# Tuning a minibinder against thioredoxin

Target, thioredoxin from Cytomitobacter: MNVININQENLNKLESGLCVLDFWAQWCGPCLNFSPIFEQVAKESNDGVSFCKINIDEMSSISQNYNVRSIPTLVILKDGKEIDRKTGSMSAEDLQKWINSNID

Starting binder, 80 residues: MKRRTLTLRLRFIQPGEEPITRRVRVTYLVDTDDENELFWKMNGGMKAVYEAFKRLAREAGIEDFKIQLFVESVEDEDLQ

Structure prediction before any mutation:
């Protein structure tokens, strides 16, 4: 699946289904190093999971509403409701395991 | 209340070139203990450094580059 870059026009995509959010910024070295891993897992994902990136400098109000206190921060939403979060980067394997543990 | 100084590692990356690494310090005032507010103050400082170096690169005629910032250390100095 393709990664979705969240903006004001598509923000409603976060309201339904299972979403994995990656909060990042252009200046953030660790975020930029993590981005290819996030994209790899999204590409290998079968269905039913939306992979979304949220740039905290472009979407600051939303990022503040999620209480982002470090980046990268990953959040899993189900029908618009946060069900888990992780701070920091991780391997593709750990990311996939974490997502899978929240599907069922 | 506090003066906070970040020591950042800045990596300047151009295609086909060895990355250039610099150490940069940014200092700002902190008058809160709220972790969210502290993050957004740090975000402002990090963004300012990023934009300044981006401008310098463009003024030098460099169009294709990446800038990465990593926090190496945080030092606080109590004021009063």
């Amino acid at each position: 699946m393709n990664v979705i870059n969240i903006n004001q026009e598509n923000l409603n995509k976060l309201e339904s289904g299972l979403c994995v959010l990656d909060f990042w910024a252009q200046w953030c070295g660790p975020c930029l190093n993590f981005s290819p891993i996030f994209e790899q897992v999204a590409k290998e994902s079968n269905d039913g999971v939306s992979f979304c990136k949220i740039n905290i400098d472009e979407m600051s109000s939303i990022s503040q509403n999620y209480n982002v206190r470090s980046i990268p921060t990953l959040v899993i939403l189900k029908d618009g409701k946060e069900i888990d979060r992780k701070t920091g980067s991780m391997s593709a394997e750990d990311l996939q395991k974490w997502i899978n543990s929240n599907i069922d | 209340m506090k003066r906070r100084t970040l020591t950042l590692r800045l990596r300047f990356i151009q295609p086909g070139e060895e990355p250039i690494t610099r150490r940069v310090r940014v200092t700002y005032l902190v008058d809160t203990d709220d972790e969210n507010e502290l993050f957004w103050k740090m975000n402002g400082g990090m963004k300012a450094v990023y934009e300044a170096f981006k401008r310098l690169a463009r003024e030098a005629g460099i169009e294709d580059f990446k800038i990465q910032l990593f926090v190496e250390s945080v030092e606080d100095e109590d004021l009063q």

The site includes target residues Gln26 to Asn33 and a patch between Ile56 and Ile71. The binder meets it with helix 1 (interface positions 35 to 50) and strand 3 (66 to 70).

All structures and binding outcomes here are computed predictions, not measurements. Each step mutates the working design, the best so far, and is compared with it. Mutations always belong to the binder.

## Step 1

Problem: Binder Trp40 touches target Ile56, Ser60, Ser63 and Gln64; binder Gln68 hydrogen-bonds to target Asn33. How does the W40N, Q68H variant bind?

Solution: More weakly, in the prediction. His68 meets target Gly29 and Leu32 without that bond, and Asn40 only grazes target Gln64. Lost aromatic packing may contribute.

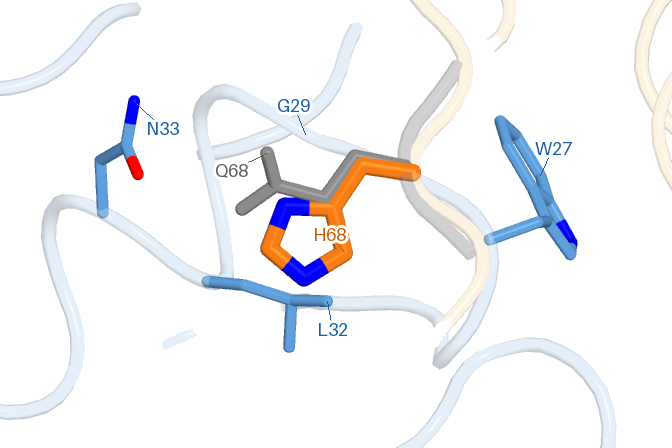
Q68H, old side chain gray and new orange, with target Gly29, Leu32 and Asn33 in blue. Each close-up shows one of several predicted models, with close polar atoms joined by dashes; only those that persist from model to model count as bonds in the text.

## Step 2

Problem: Binder Trp40 covers the target's Ile56 patch; binder Asn43 touches target Trp27 and hydrogen-bonds to target Asp57. Does binding drop after W40F and N43A?

Solution: No, predicted binding rises sharply, and both mutations are kept. Phe40 retains target Ile56, Ser63 and Gln64, while Ala43 keeps Trp27 but loses the bond. Binder Lys47 gains target Trp27, and binder Asn36 shifts its hydrogen bond from target Asn67 to the Val68 backbone. The smaller pair may seat the helix better.

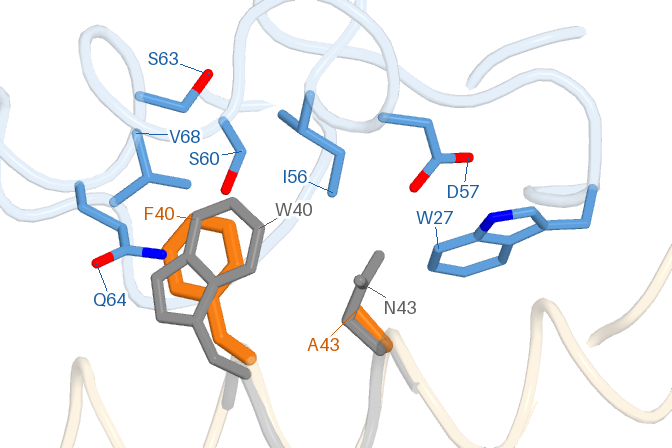
W40F and N43A with target Trp27, Ile56, Asp57 and Gln64.

## Step 3

Problem: Binder Phe40 rests on the target's Ile56 patch, and binder Leu69 on target Trp27. What is the effect of F40L with L69F?

Solution: Negative, as modelled. Phe69 preserves leucine's contacts, but Leu40 reaches only target Gln64, suggesting it fills the patch less well.

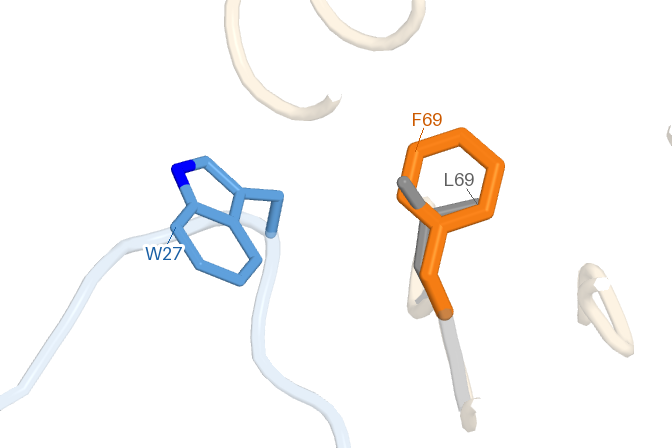
L69F beside target Trp27.

## Step 4

Problem: Binder Phe39 nestles against target Ile56 and Val68 through Ile71; binder Phe40 shares Ile56. What happens to affinity with F39Y and F40I?

Solution: Predicted affinity falls steeply, and no reliable pose emerges. An added hydroxyl or a branched replacement for a flat ring may fit poorly.

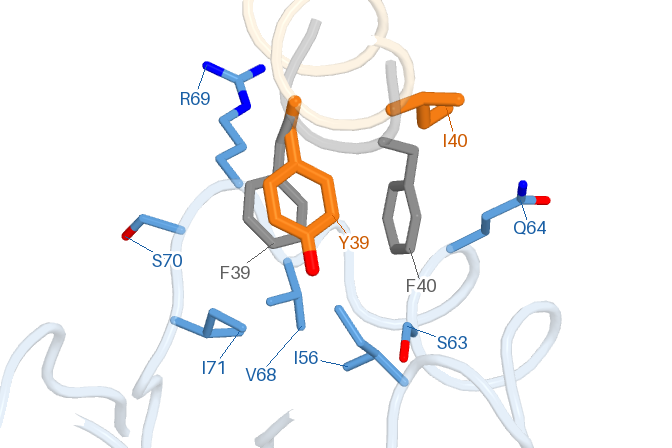
F39Y and F40I with target Ile56, Gln64 and Ile71.

## Step 5

Problem: Binder Glu35 forms a salt bridge with target Arg69, which binder Phe39 also touches. How does the E35F, F39Q variant compare?

Solution: It is predicted to bind far more weakly, with uncertain placement. Losing either the charge pair or the hydrophobic ring could be responsible.

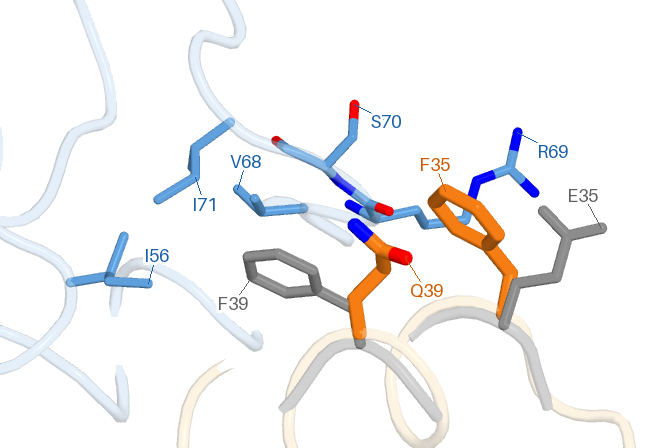
E35F and F39Q laid onto the earlier pose, near target Ile56 and Arg69.

## Step 6

Problem: Binder Glu35 pairs with target Arg69, and binder Ala43 lies against target Trp27. Do E35Y and A43Y lower binding?

Solution: Yes, computed binding drops greatly, leaving no dependable pose. Tyrosine may be too bulky at 43, though the lost charge could also matter.

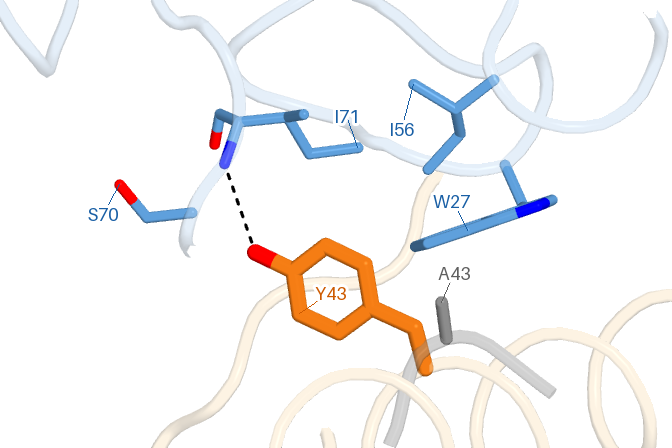
A43Y among target Trp27, Ile56, Ser70 and Ile71.

## Step 7

Problem: Binder Lys41 has no lasting target contact; binder Tyr50 touches target Gln26 and Trp27. How do K41I and Y50W affect binding?

Solution: Positively, by prediction, and both join the working design. Trp50 keeps the same partners, Ile41 makes no steady contact, and binder Phe40 gains target Val68. The larger ring may cover Trp27 better, but neither mutation is tested alone.

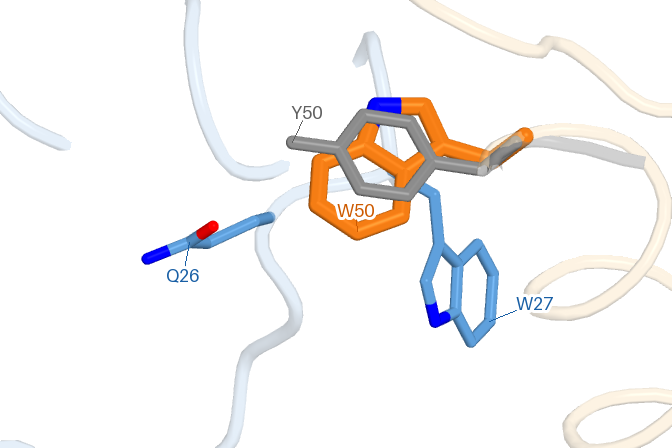
Y50W beside target Gln26 and Trp27.

## Step 8

Problem: Binder Asn36 touches target Asn67 and hydrogen-bonds to the target's Val68 backbone; binder Gln68 touches target Gly29. What happens to affinity with N36M and Q68M?

Solution: Predicted affinity rises, and both carry forward. Met36 meets target Gln64 and Asn67, and Met68 meets target Gly29 and Leu32. Flexible nonpolar packing plausibly outweighs losing the hydrogen bond and binder Phe40's contact with Val68.

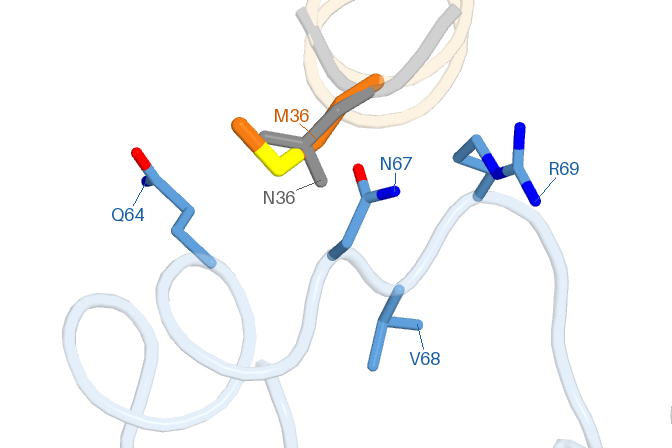
N36M with target Gln64, Asn67 and Val68.

## Step 9

Problem: Binder Met36 lies along target Gln64 and Asn67; binder Ile67 brushes target Gln26 and Trp27. How does the M36F, I67K variant bind?

Solution: Much more weakly, in the model, with no trustworthy pose. A rigid ring may crowd position 36, or lysine's charge may unsettle the strand.

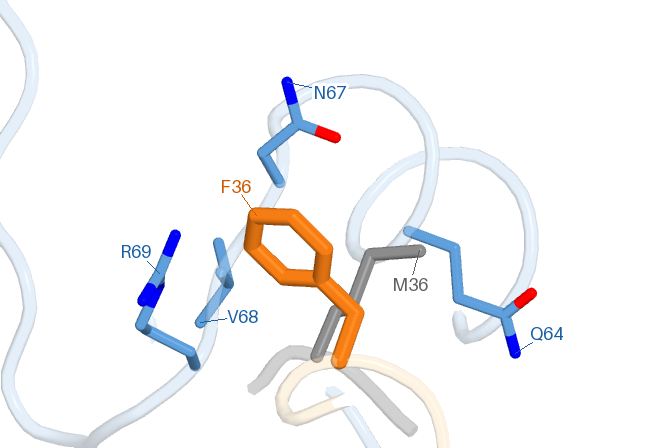
M36F near target Gln64 and Asn67.

## Step 10

Problem: Binder Phe39 contacts the target's Val68 to Ile71 loop; binder Phe70 covers target Gly29 and Pro30. Does binding decline after F39I and F70H?

Solution: Yes, predicted binding declines sharply, and the pose becomes uncertain. Isoleucine's branched shape or histidine's polarity may suit these surfaces poorly.

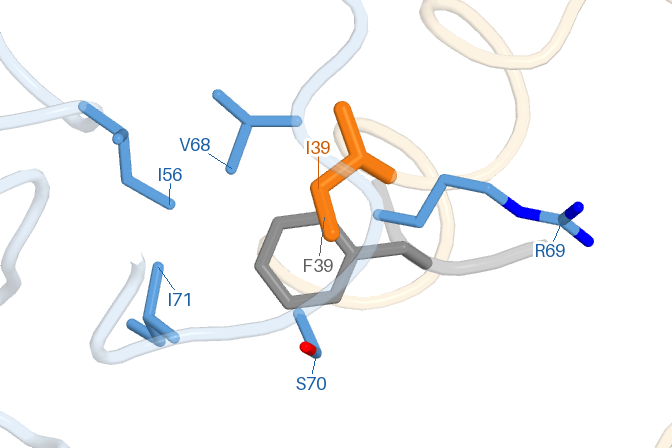
F39I with target Ile56 and Val68 through Ile71.

## Step 11

Problem: Binder Lys47 reaches target Trp27 and Asp57; binder Ile67 skims target Gln26 and Trp27. Briefly, what is the effect of K47V with I67Y?

Solution: Strongly negative, as computed, with no convincing placement. Valine lacks lysine's reach and its charge near Asp57, which may matter, as may tyrosine's bulk.

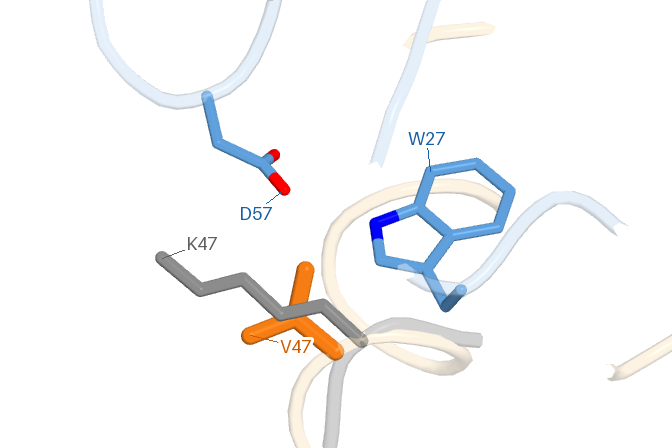
K47V laid onto the earlier pose, beside target Trp27 and Asp57.

## Step 12

Problem: Binder Phe40 meets target Ile56, Ser63 and Gln64; binder Ala43 meets target Trp27. What do F40L and A43V do to affinity?

Solution: Modelled affinity plunges, and the pose is unreliable. F40L accompanies a milder loss in step 3, hinting that valine crowds position 43, though the designs also differ elsewhere.

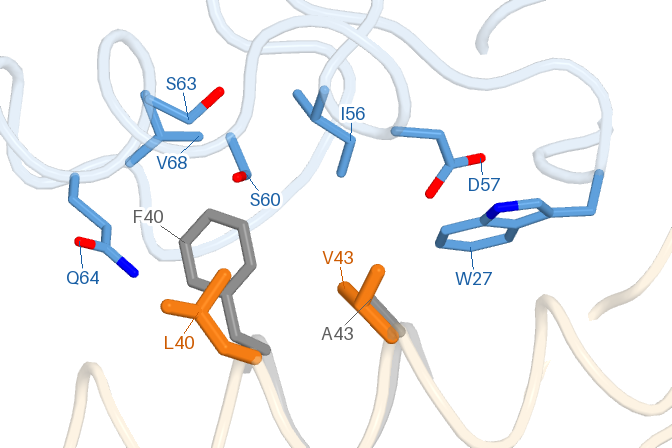
F40L and A43V with target Trp27, Ile56 and Gln64.

## Step 13

Problem: Binder Phe39 leans on target Ile56 and the Val68 loop, and binder Phe70 on target Gly29 and Pro30. How does the F39L, F70I variant compare?

Solution: It is expected to bind far more weakly and cannot be placed reliably. Hydrophobicity alone seems insufficient at one or both positions.

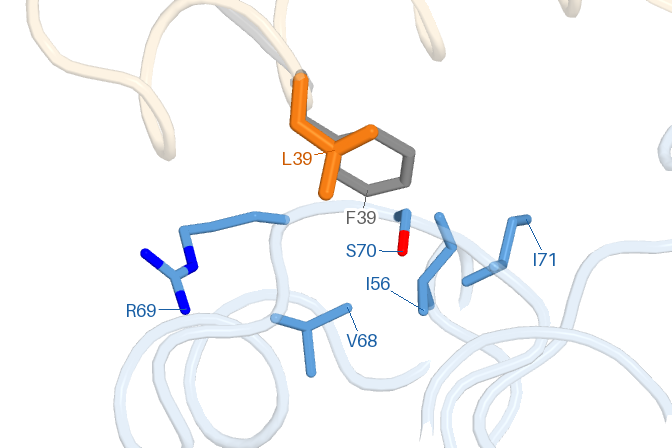
F39L laid onto the earlier pose, near target Ile56, Val68 and Ile71.

## Step 14

Problem: Binder Phe39 and Phe40 both press against target Ile56. Does binding go down with F39M and F40R?

Solution: Yes, predicted binding goes down greatly. Met39 keeps target Arg69 through Ile71 but loses Ile56 and Val68, while Arg40 finds no stable partner. Uncovering this hydrophobic surface is a likely cause.

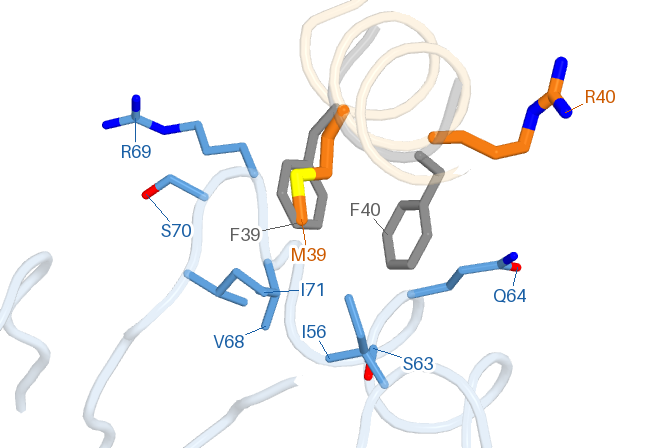
F39M and F40R with target Ile56, Val68 and Arg69.

## Step 15

Problem: Binder Trp50 and Leu69 touch target Trp27, and Leu69 makes backbone hydrogen bonds with target Trp27 and Gly29. Briefly, what is the effect of W50Y with L69N?

Solution: Strongly negative, by prediction. Tyr50 keeps tryptophan's partners, but Asn69 retains only the Gly29 bond. Since earlier working designs tolerate Tyr50, polar Asn69 is the likelier cause.

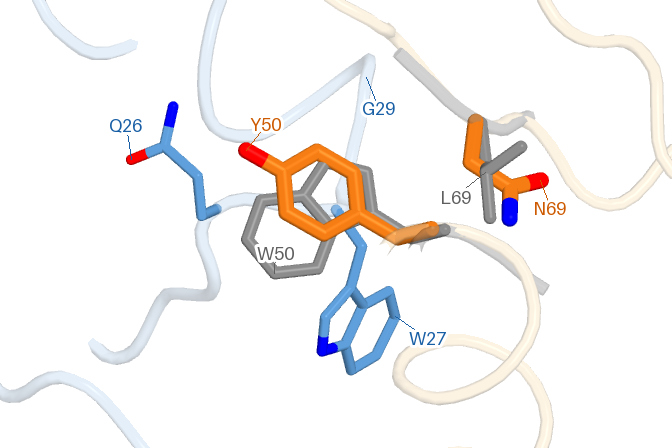
W50Y and L69N with target Gln26, Trp27 and Gly29.

## Step 16

Problem: Binder Glu35 touches target Arg69; binder Lys47 touches target Trp27 and Asp57. What happens to affinity with E35W and K47M?

Solution: Computed affinity falls heavily, without a credible pose. Each mutation removes a charge near an opposite target charge, possibly weakening electrostatic attraction.

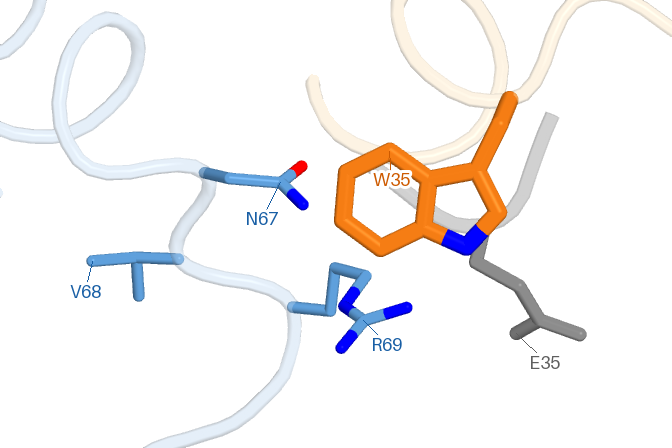
E35W laid onto the earlier pose, near target Asn67, Val68 and Arg69.

## What this target wants

The best design carries N36M, W40F, K41I, N43A, Y50W and Q68M. It is predicted to bind far better than the start, with a confidently modelled interface.

Final sequence: MKRRTLTLRLRFIQPGEEPITRRVRVTYLVDTDDEMELFFIMAGGMKAVWEAFKRLAREAGIEDFKIMLFVESVEDEDLQ

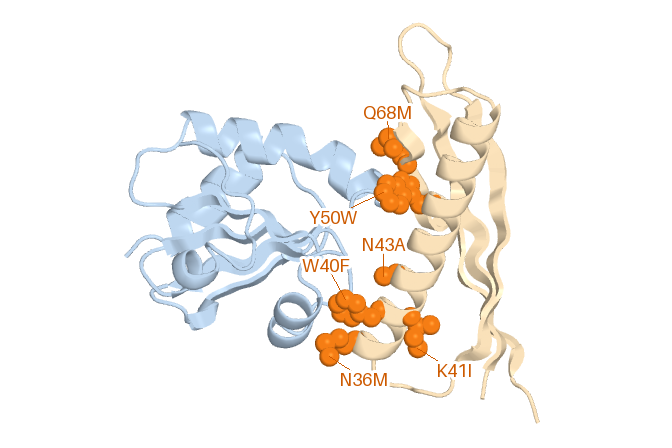
The final complex, target pale blue and binder pale orange, with side chains changed from the start as orange spheres.

The predictions favor phenylalanine at binder positions 39 and 40, covering target Ile56 and its surroundings. Around target Trp27, they favor a small Ala43, a long Lys47, an aromatic Trp50 and a nonpolar Leu69 whose backbone pairs with the target's. Binder Met46 also touches this ring but is never varied.

At the edges, the favored binder has flexible methionines at 36 and 68, Phe70 over target Gly29 and Pro30, and acidic Glu35 near target Arg69.

The predictions discourage replacing the phenylalanines, enlarging Ala43, making position 69 polar, putting charge or bulk at 67, and removing the charges at 35 and 47. Because every step pairs two mutations, these single-position preferences remain inferences.